User: The site in question includes a tyrosine at the very end of the target chain. The target is a DUF4829 domain-containing protein from Lachnospira eligens: MEDAVKVIKRKFKHMKGFELHKVYFVDDEFSESTLQAVNAKGKKQGWTEKFTQVVYFQTDFQTPIKESDINNPEWEANTEYIHYGWTLARSDGGKWRIISEGY

The starting nanobody, numbered sequentially, is: QVQLQESGGGLVQAGGSLRLSCAASGRTFNIKAMGWYRQAPGKERELVATISAGGSEDYADSVRGRFTIARDNAKNTVYLQMNSLNPEDTAVYYCNAIQRNLITDELTNYWGQGTQVTVSS

Backbone model:
Amino acid sequence: MEDAVKVIKRKFKHMKGFELHKVYFVDDEFSESTLQAVNAKGKKQGWTEKFTQVVYFQTDFQTPIKESDINNPEWEANTEYIHYGWTLARSDGGKWRIISEGY
Amino acid sequence: QVQLQESGGGLVQAGGSLRLSCAASGRTFNIKAMGWYRQAPGKERELVATISAGGSEDYADSVRGRFTIARDNAKNTVYLQMNSLNPEDTAVYYCNAIQRNLITDELTNYWGQGTQVTVSS
């Protein structure tokens, strides 16, 4: 759980000009249907693990002023994104992988 | 579940202004977009304005330049400032929210109960 938040904090640390303002823990859903959907999505992304744990959380973050520093085509420059969602999953004792993000 | 509550409707003379509000409550995470629709008697519901979570706005041609949509993400509230109102704007105005499931990408629409706006000449 804390390790999952560190994955997002590390991601923002490496993005030039971005500011991470707030992190909200939302839920750690384990329903069988949720796990099936997460594993299907992870397989499409090339992950080989069988995911057994899922966590949802949100962030508030500011994008950089320079459009050339934007590293996601869905993001606008100089914009604050509030309650932006993140879905992470892992296998037993494994690393947390970002499976989905956005609104 | 997301619940939407509109307020701010009423009776106004032509040329006047009104400000509609819509507060979202419940499980309000992953709200992709919010907006306003309206329905006049005998007509189908039509889009008035939308605003995405990132702040991108879109307006029906009939209201462009007169209406402004805005949001307050901290309050999960969207507003519609309606200026230079004319009798053709008379309708029930409905708040809409679109929630996306981040895993399946399925969209769910939520609607408010509507608030009456009446513009007299």

What does K32→V do in CDR1?

Expert: All structures and binding effects here come from evaluating computer-built interfaces, not from measurement. This mutant is predicted to bind worse. Neither it nor the start docks reliably, so contacts offer no explanation. The start remains the working design.

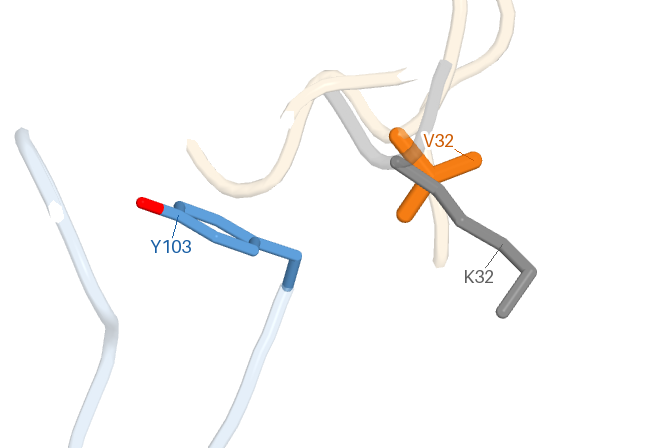
K32→V near target Y103, with the old side chain gray, the new one orange and target residues blue. The close-ups each come from a single predicted structure, whose polar contacts are dashed; the text follows the consensus of the predictions, so the two can differ.

User: And D105→T, in CDR3?

Expert: The calculation disfavors it, so the aspartate stays. Without a dependable pose, the cost cannot be tied to the lost charge.

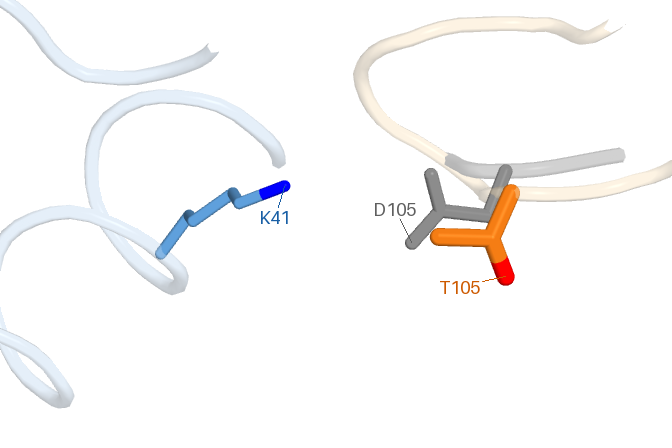
D105→T near target K41.

User: What about R100→W, in the same loop?

Expert: Predicted affinity is lower, and arginine is retained. Swapping a flexible cation for a bulky aromatic leaves the docking unresolved.

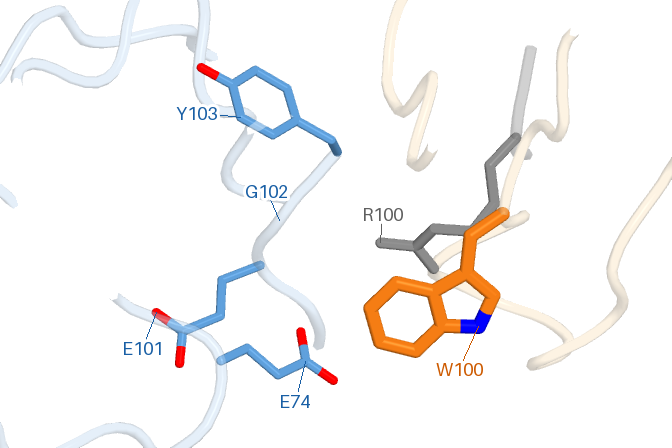
R100→W with target E74, E101, G102 and Y103.

User: How does T28→I + I31→L + K32→Y fare in CDR1?

Expert: It is predicted to bind better and becomes the working design. A pose emerges: binder Y32 rests against the target's terminal Y103, L31 grazes that residue, and I28 makes no lasting contact. Aromatic packing may help, but no substitution is isolated.

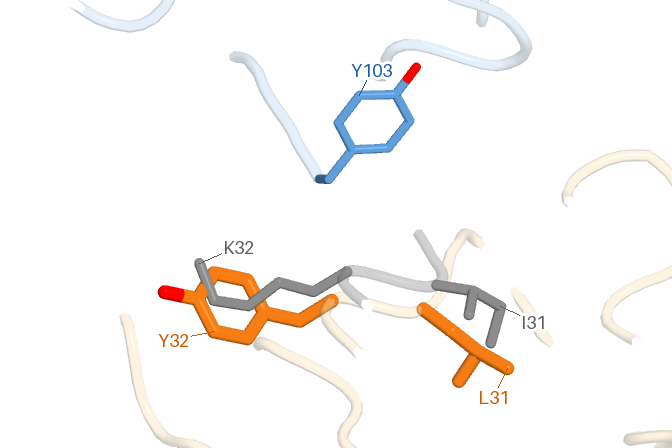
K32→Y and I31→L beside target Y103.

User: What happens with R27→L + L31→Y?

Expert: The calculation strongly disfavors this CDR1 pair, and it is dropped. Binder R27 lightly touches target D27 beforehand, as L31 does target Y103; afterward there is no reliable pose. Lost charge or added bulk could be responsible.

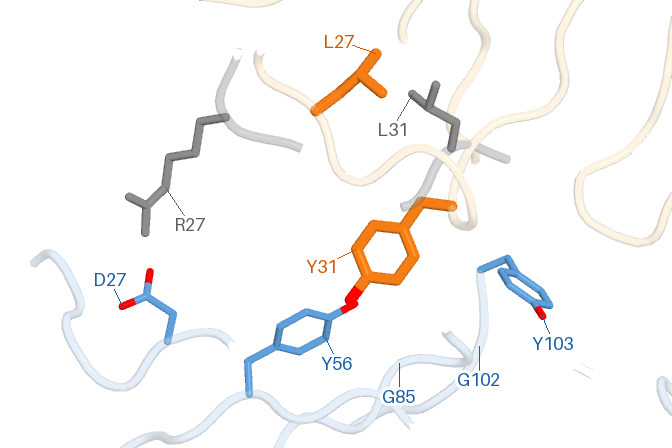
L31→Y and R27→L laid onto the earlier pose, with target D27, Y56 and Y103.

User: And G54→L, in CDR2?

Expert: Predicted affinity is higher, so it is carried forward. Glycine makes no steady contact, whereas leucine nestles against target Y81 and Y103, plausibly because its hydrocarbon suits those rings. Binder F29 also meets target F30, and the backbone of framework N73 hydrogen-bonds to target H83, although binder D105 loses its salt bridge to target K41.

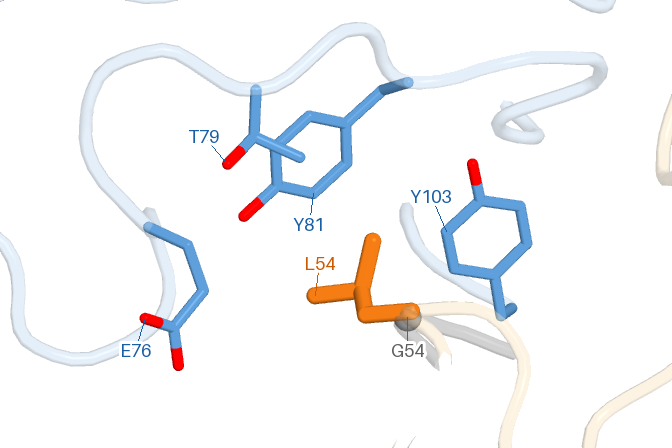
G54→L with target E76, Y81 and Y103.

User: What about Y32→K + L102→Q, spanning CDR1 and CDR3?

Expert: The calculation favors the pair, which enters the working design. Binder residue 32 only brushes target Y103, before and after. Binder L102 lies along target G85 and E101 through Y103; glutamine adds hydrogen bonds to target T87, S100 and the backbone at G85 and G102. An amide suits those polar groups, though the credit cannot be divided.

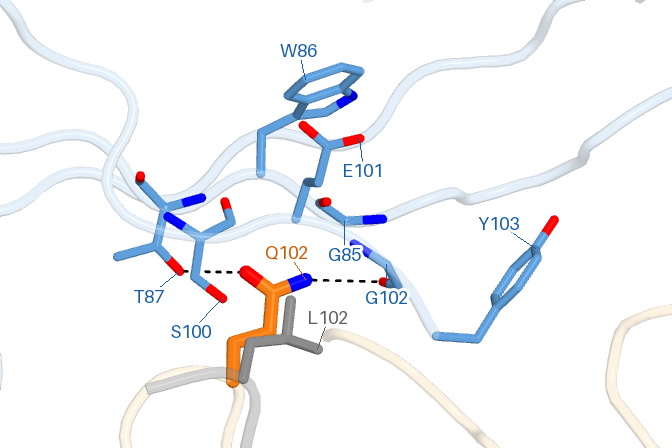
L102→Q with target G85, T87, S100, E101 and G102.

User: How does A53→G do in CDR2?

Expert: This mutant is predicted to bind better and is kept. Alanine presses on target Y103, while glycine scarcely reaches it. Binder N30 gains a hydrogen bond to the backbone of target G102, though several other contacts disappear. Removing the methyl may let the loops settle differently.

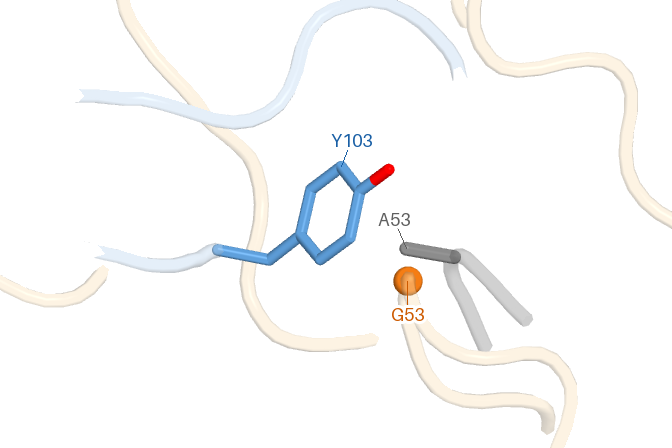
A53→G beside target Y103.

User: And F29→G, in CDR1?

Expert: Predicted affinity falls, so phenylalanine stays. Binder F29 packs against target V26 and Y56, and its backbone bonds to target Q58. Glycine merely skims target Q58 and H83, and binder N30 loses its hydrogen bond. The ring probably anchors CDR1 on a hydrophobic patch.

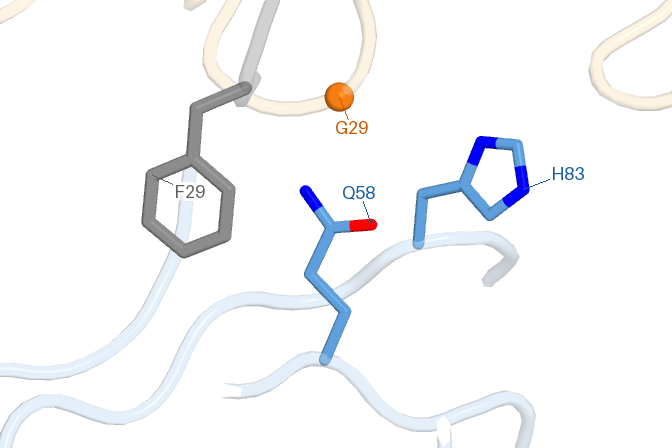
F29→G with target Q58 and H83, the old binder laid onto the new pose.

User: What does L54→M + I103→V do?

Expert: It is disfavored by the calculation and discarded. Binder M54 keeps target Y81 and Y103, trading E74 for W75 and Y84. In CDR3, the shorter valine still meets target helix residues A37 and V38 but loses isoleucine's contact with target T87. Either change could spoil the fit.

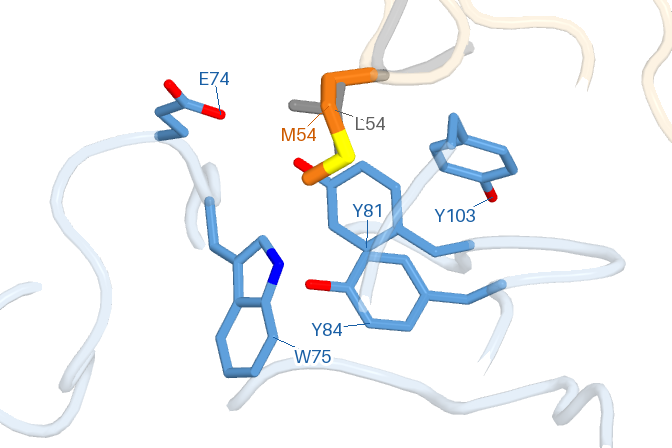
L54→M with target E74, W75, Y81, Y84 and Y103.

User: What about Q102→P?

Expert: The mutant is predicted to bind worse, leaving glutamine in the working design. Proline sits against target Y56 and makes backbone hydrogen bonds to target T87 and S100, but glutamine's bonds to target K41 and G102 vanish. Binder R27 also loses a salt bridge with target D27, and binder F29 leaves target Y56. The exchange appears to fall short in this sequence.

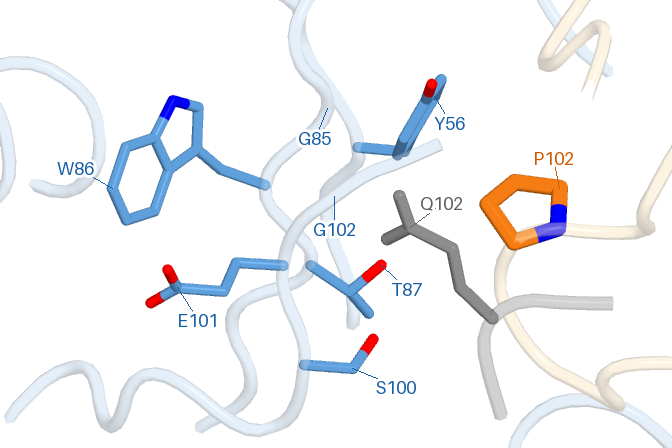
Q102→P with target Y56, T87, S100 and G102.

User: And L31→E?

Expert: Predicted affinity is lower, and leucine remains. Both side chains only graze target Y103, but binder R27 loses its bridge to target D27, and binder F29 parts from target Y56 and Q58. The new charge may displace CDR1.

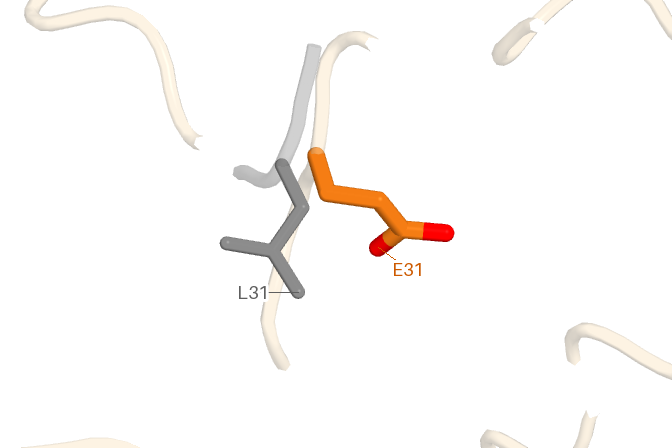
L31→E, with no target residue close enough to be drawn.

User: How about L31→I + Q102→P?

Expert: Predicted affinity is about unchanged, so the working design stands. Binder residue 31 stays marginal to target Y103. Proline again exchanges much of glutamine's hydrogen bonding for contact with target Y56, while binder R100 shifts its bond from the backbone of target E101 to G102. Isoleucine seems to offset proline's cost, for no evident reason.

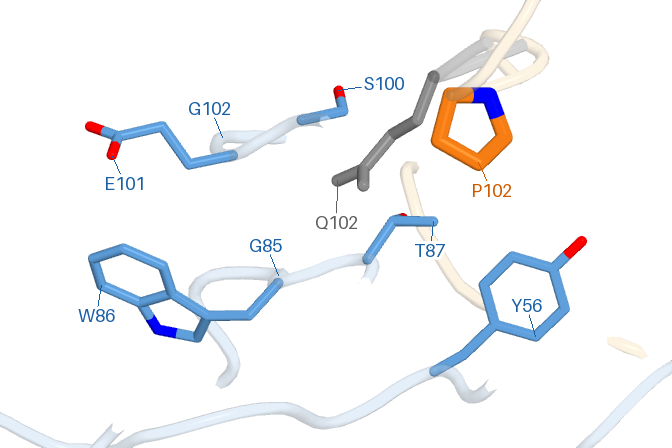
Q102→P in the L31→I + Q102→P mutant, with target Y56, S100 and G102.

User: And I28→T + Q102→P?

Expert: This pair is favored by the calculation and becomes the working design. Proline's ring meets target Y56 and its backbone bonds to target S100, while binder R100 gains hydrogen bonds to target S100 and the G102 backbone. Since proline alone is disfavored, threonine makes the difference here. Yet neither I28 nor T28 steadily touches the target, suggesting an indirect effect on CDR1.

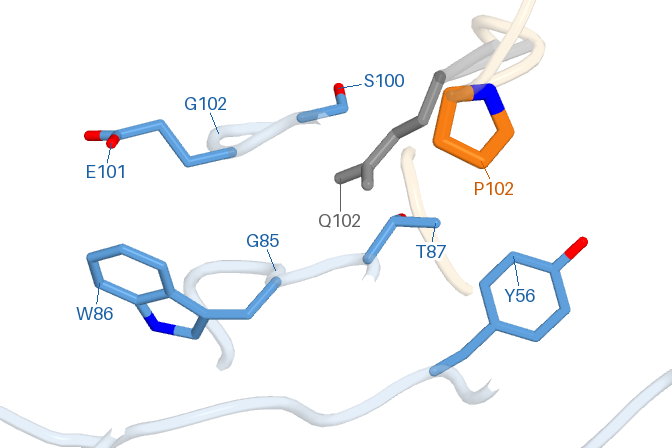
Q102→P in the I28→T + Q102→P mutant, with target Y56, S100 and G102.

User: What does R100→P do?

Expert: It is predicted to bind far worse and is rejected. Arginine hydrogen-bonds to target S100 and the backbone of G102 and Y103; with proline, no dependable pose remains. Proline donates no hydrogen bonds and may also distort CDR3.

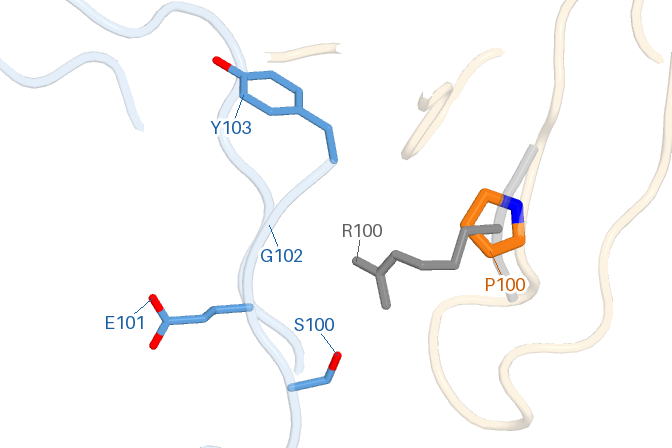
R100→P laid onto the earlier pose, with target S100, G102 and Y103.

User: What about F29→P + G53→N + I103→N?

Expert: Predicted affinity drops sharply, so none is kept. Docking becomes unreliable. The mutant removes the binder ring on target V26 and Y56, enlarges the glycine beside target Y103, and makes the side chain facing target A37 and V38 polar. Any of these might be responsible.

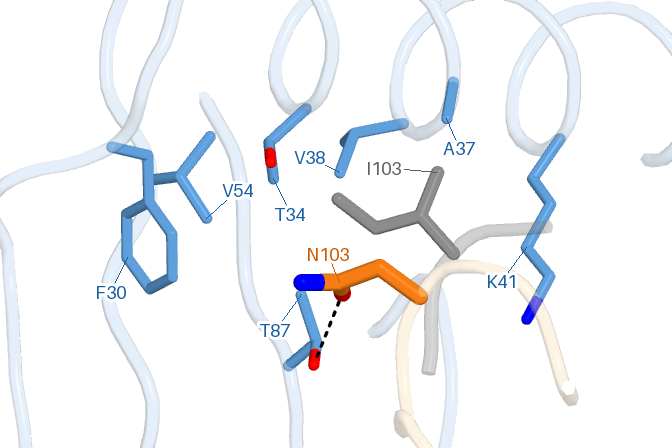
I103→N with target T34, A37, V38 and K41.

User: And K32→F?

Expert: The calculation heavily disfavors it, and lysine stays. Where lysine only brushes target Y103, phenylalanine packs against it, as does binder R100, and binder D105 regains its bridge to target K41. These added contacts do not explain the result.

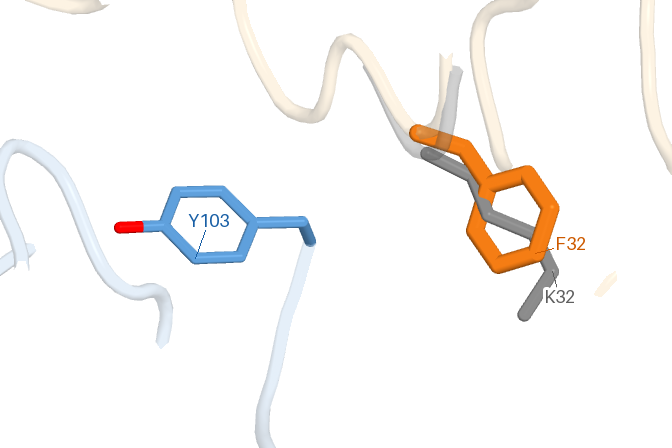
K32→F beside target Y103.

User: How does N30→Q + L31→I fare?

Expert: Predicted binding is essentially level, and the pair is not adopted. The longer amide preserves the bond to target G102's backbone and reaches target Y103, which binder residue 31 still only skims. Binder R100 loses its bond to target G102, perhaps cancelling any gain.

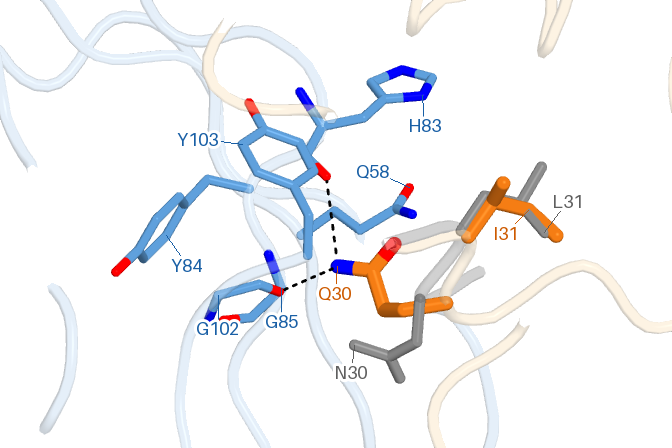
N30→Q and L31→I with target Q58, G102 and Y103.

User: Which design is best overall?

Expert: The working design reached with I28→T + Q102→P. It has a confidently modelled interface and is predicted to bind far better than the start, from which it differs by I31→L + A53→G + G54→L + L102→P: QVQLQESGGGLVQAGGSLRLSCAASGRTFNLKAMGWYRQAPGKERELVATISGLGSEDYADSVRGRFTIARDNAKNTVYLQMNSLNPEDTAVYYCNAIQRNPITDELTNYWGQGTQVTVSS

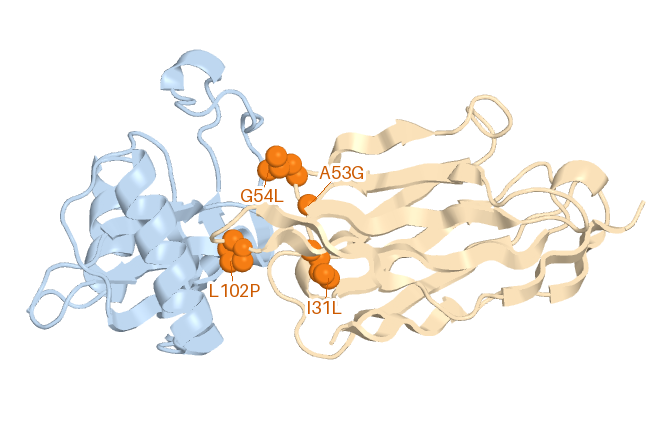
The final complex, with the target pale blue, the binder pale orange and side chains that differ from the start as orange spheres.

User: What does this target want from a binder?

Expert: The predictions favor hydrophobic side chains at separate patches: binder F29 on target V26 and Y56, L54 against target Y81 and Y103, and I103 on target A37 and V38. They also favor hydrogen-bond donors around the target's tail, supplied by binder R100 and an amide at 30, while framework N73 bonds to target I82, H83 and Y103. Glycine is preferred to alanine at binder 53. Proline at binder 102 fits against target Y56, but comes out ahead only alongside T28.

The calculations argue against stripping the ring from binder 29, replacing R100 with tryptophan or proline, putting glutamate at 31, or exchanging K32 for valine or phenylalanine. More contact with target Y103 does not by itself raise predicted affinity.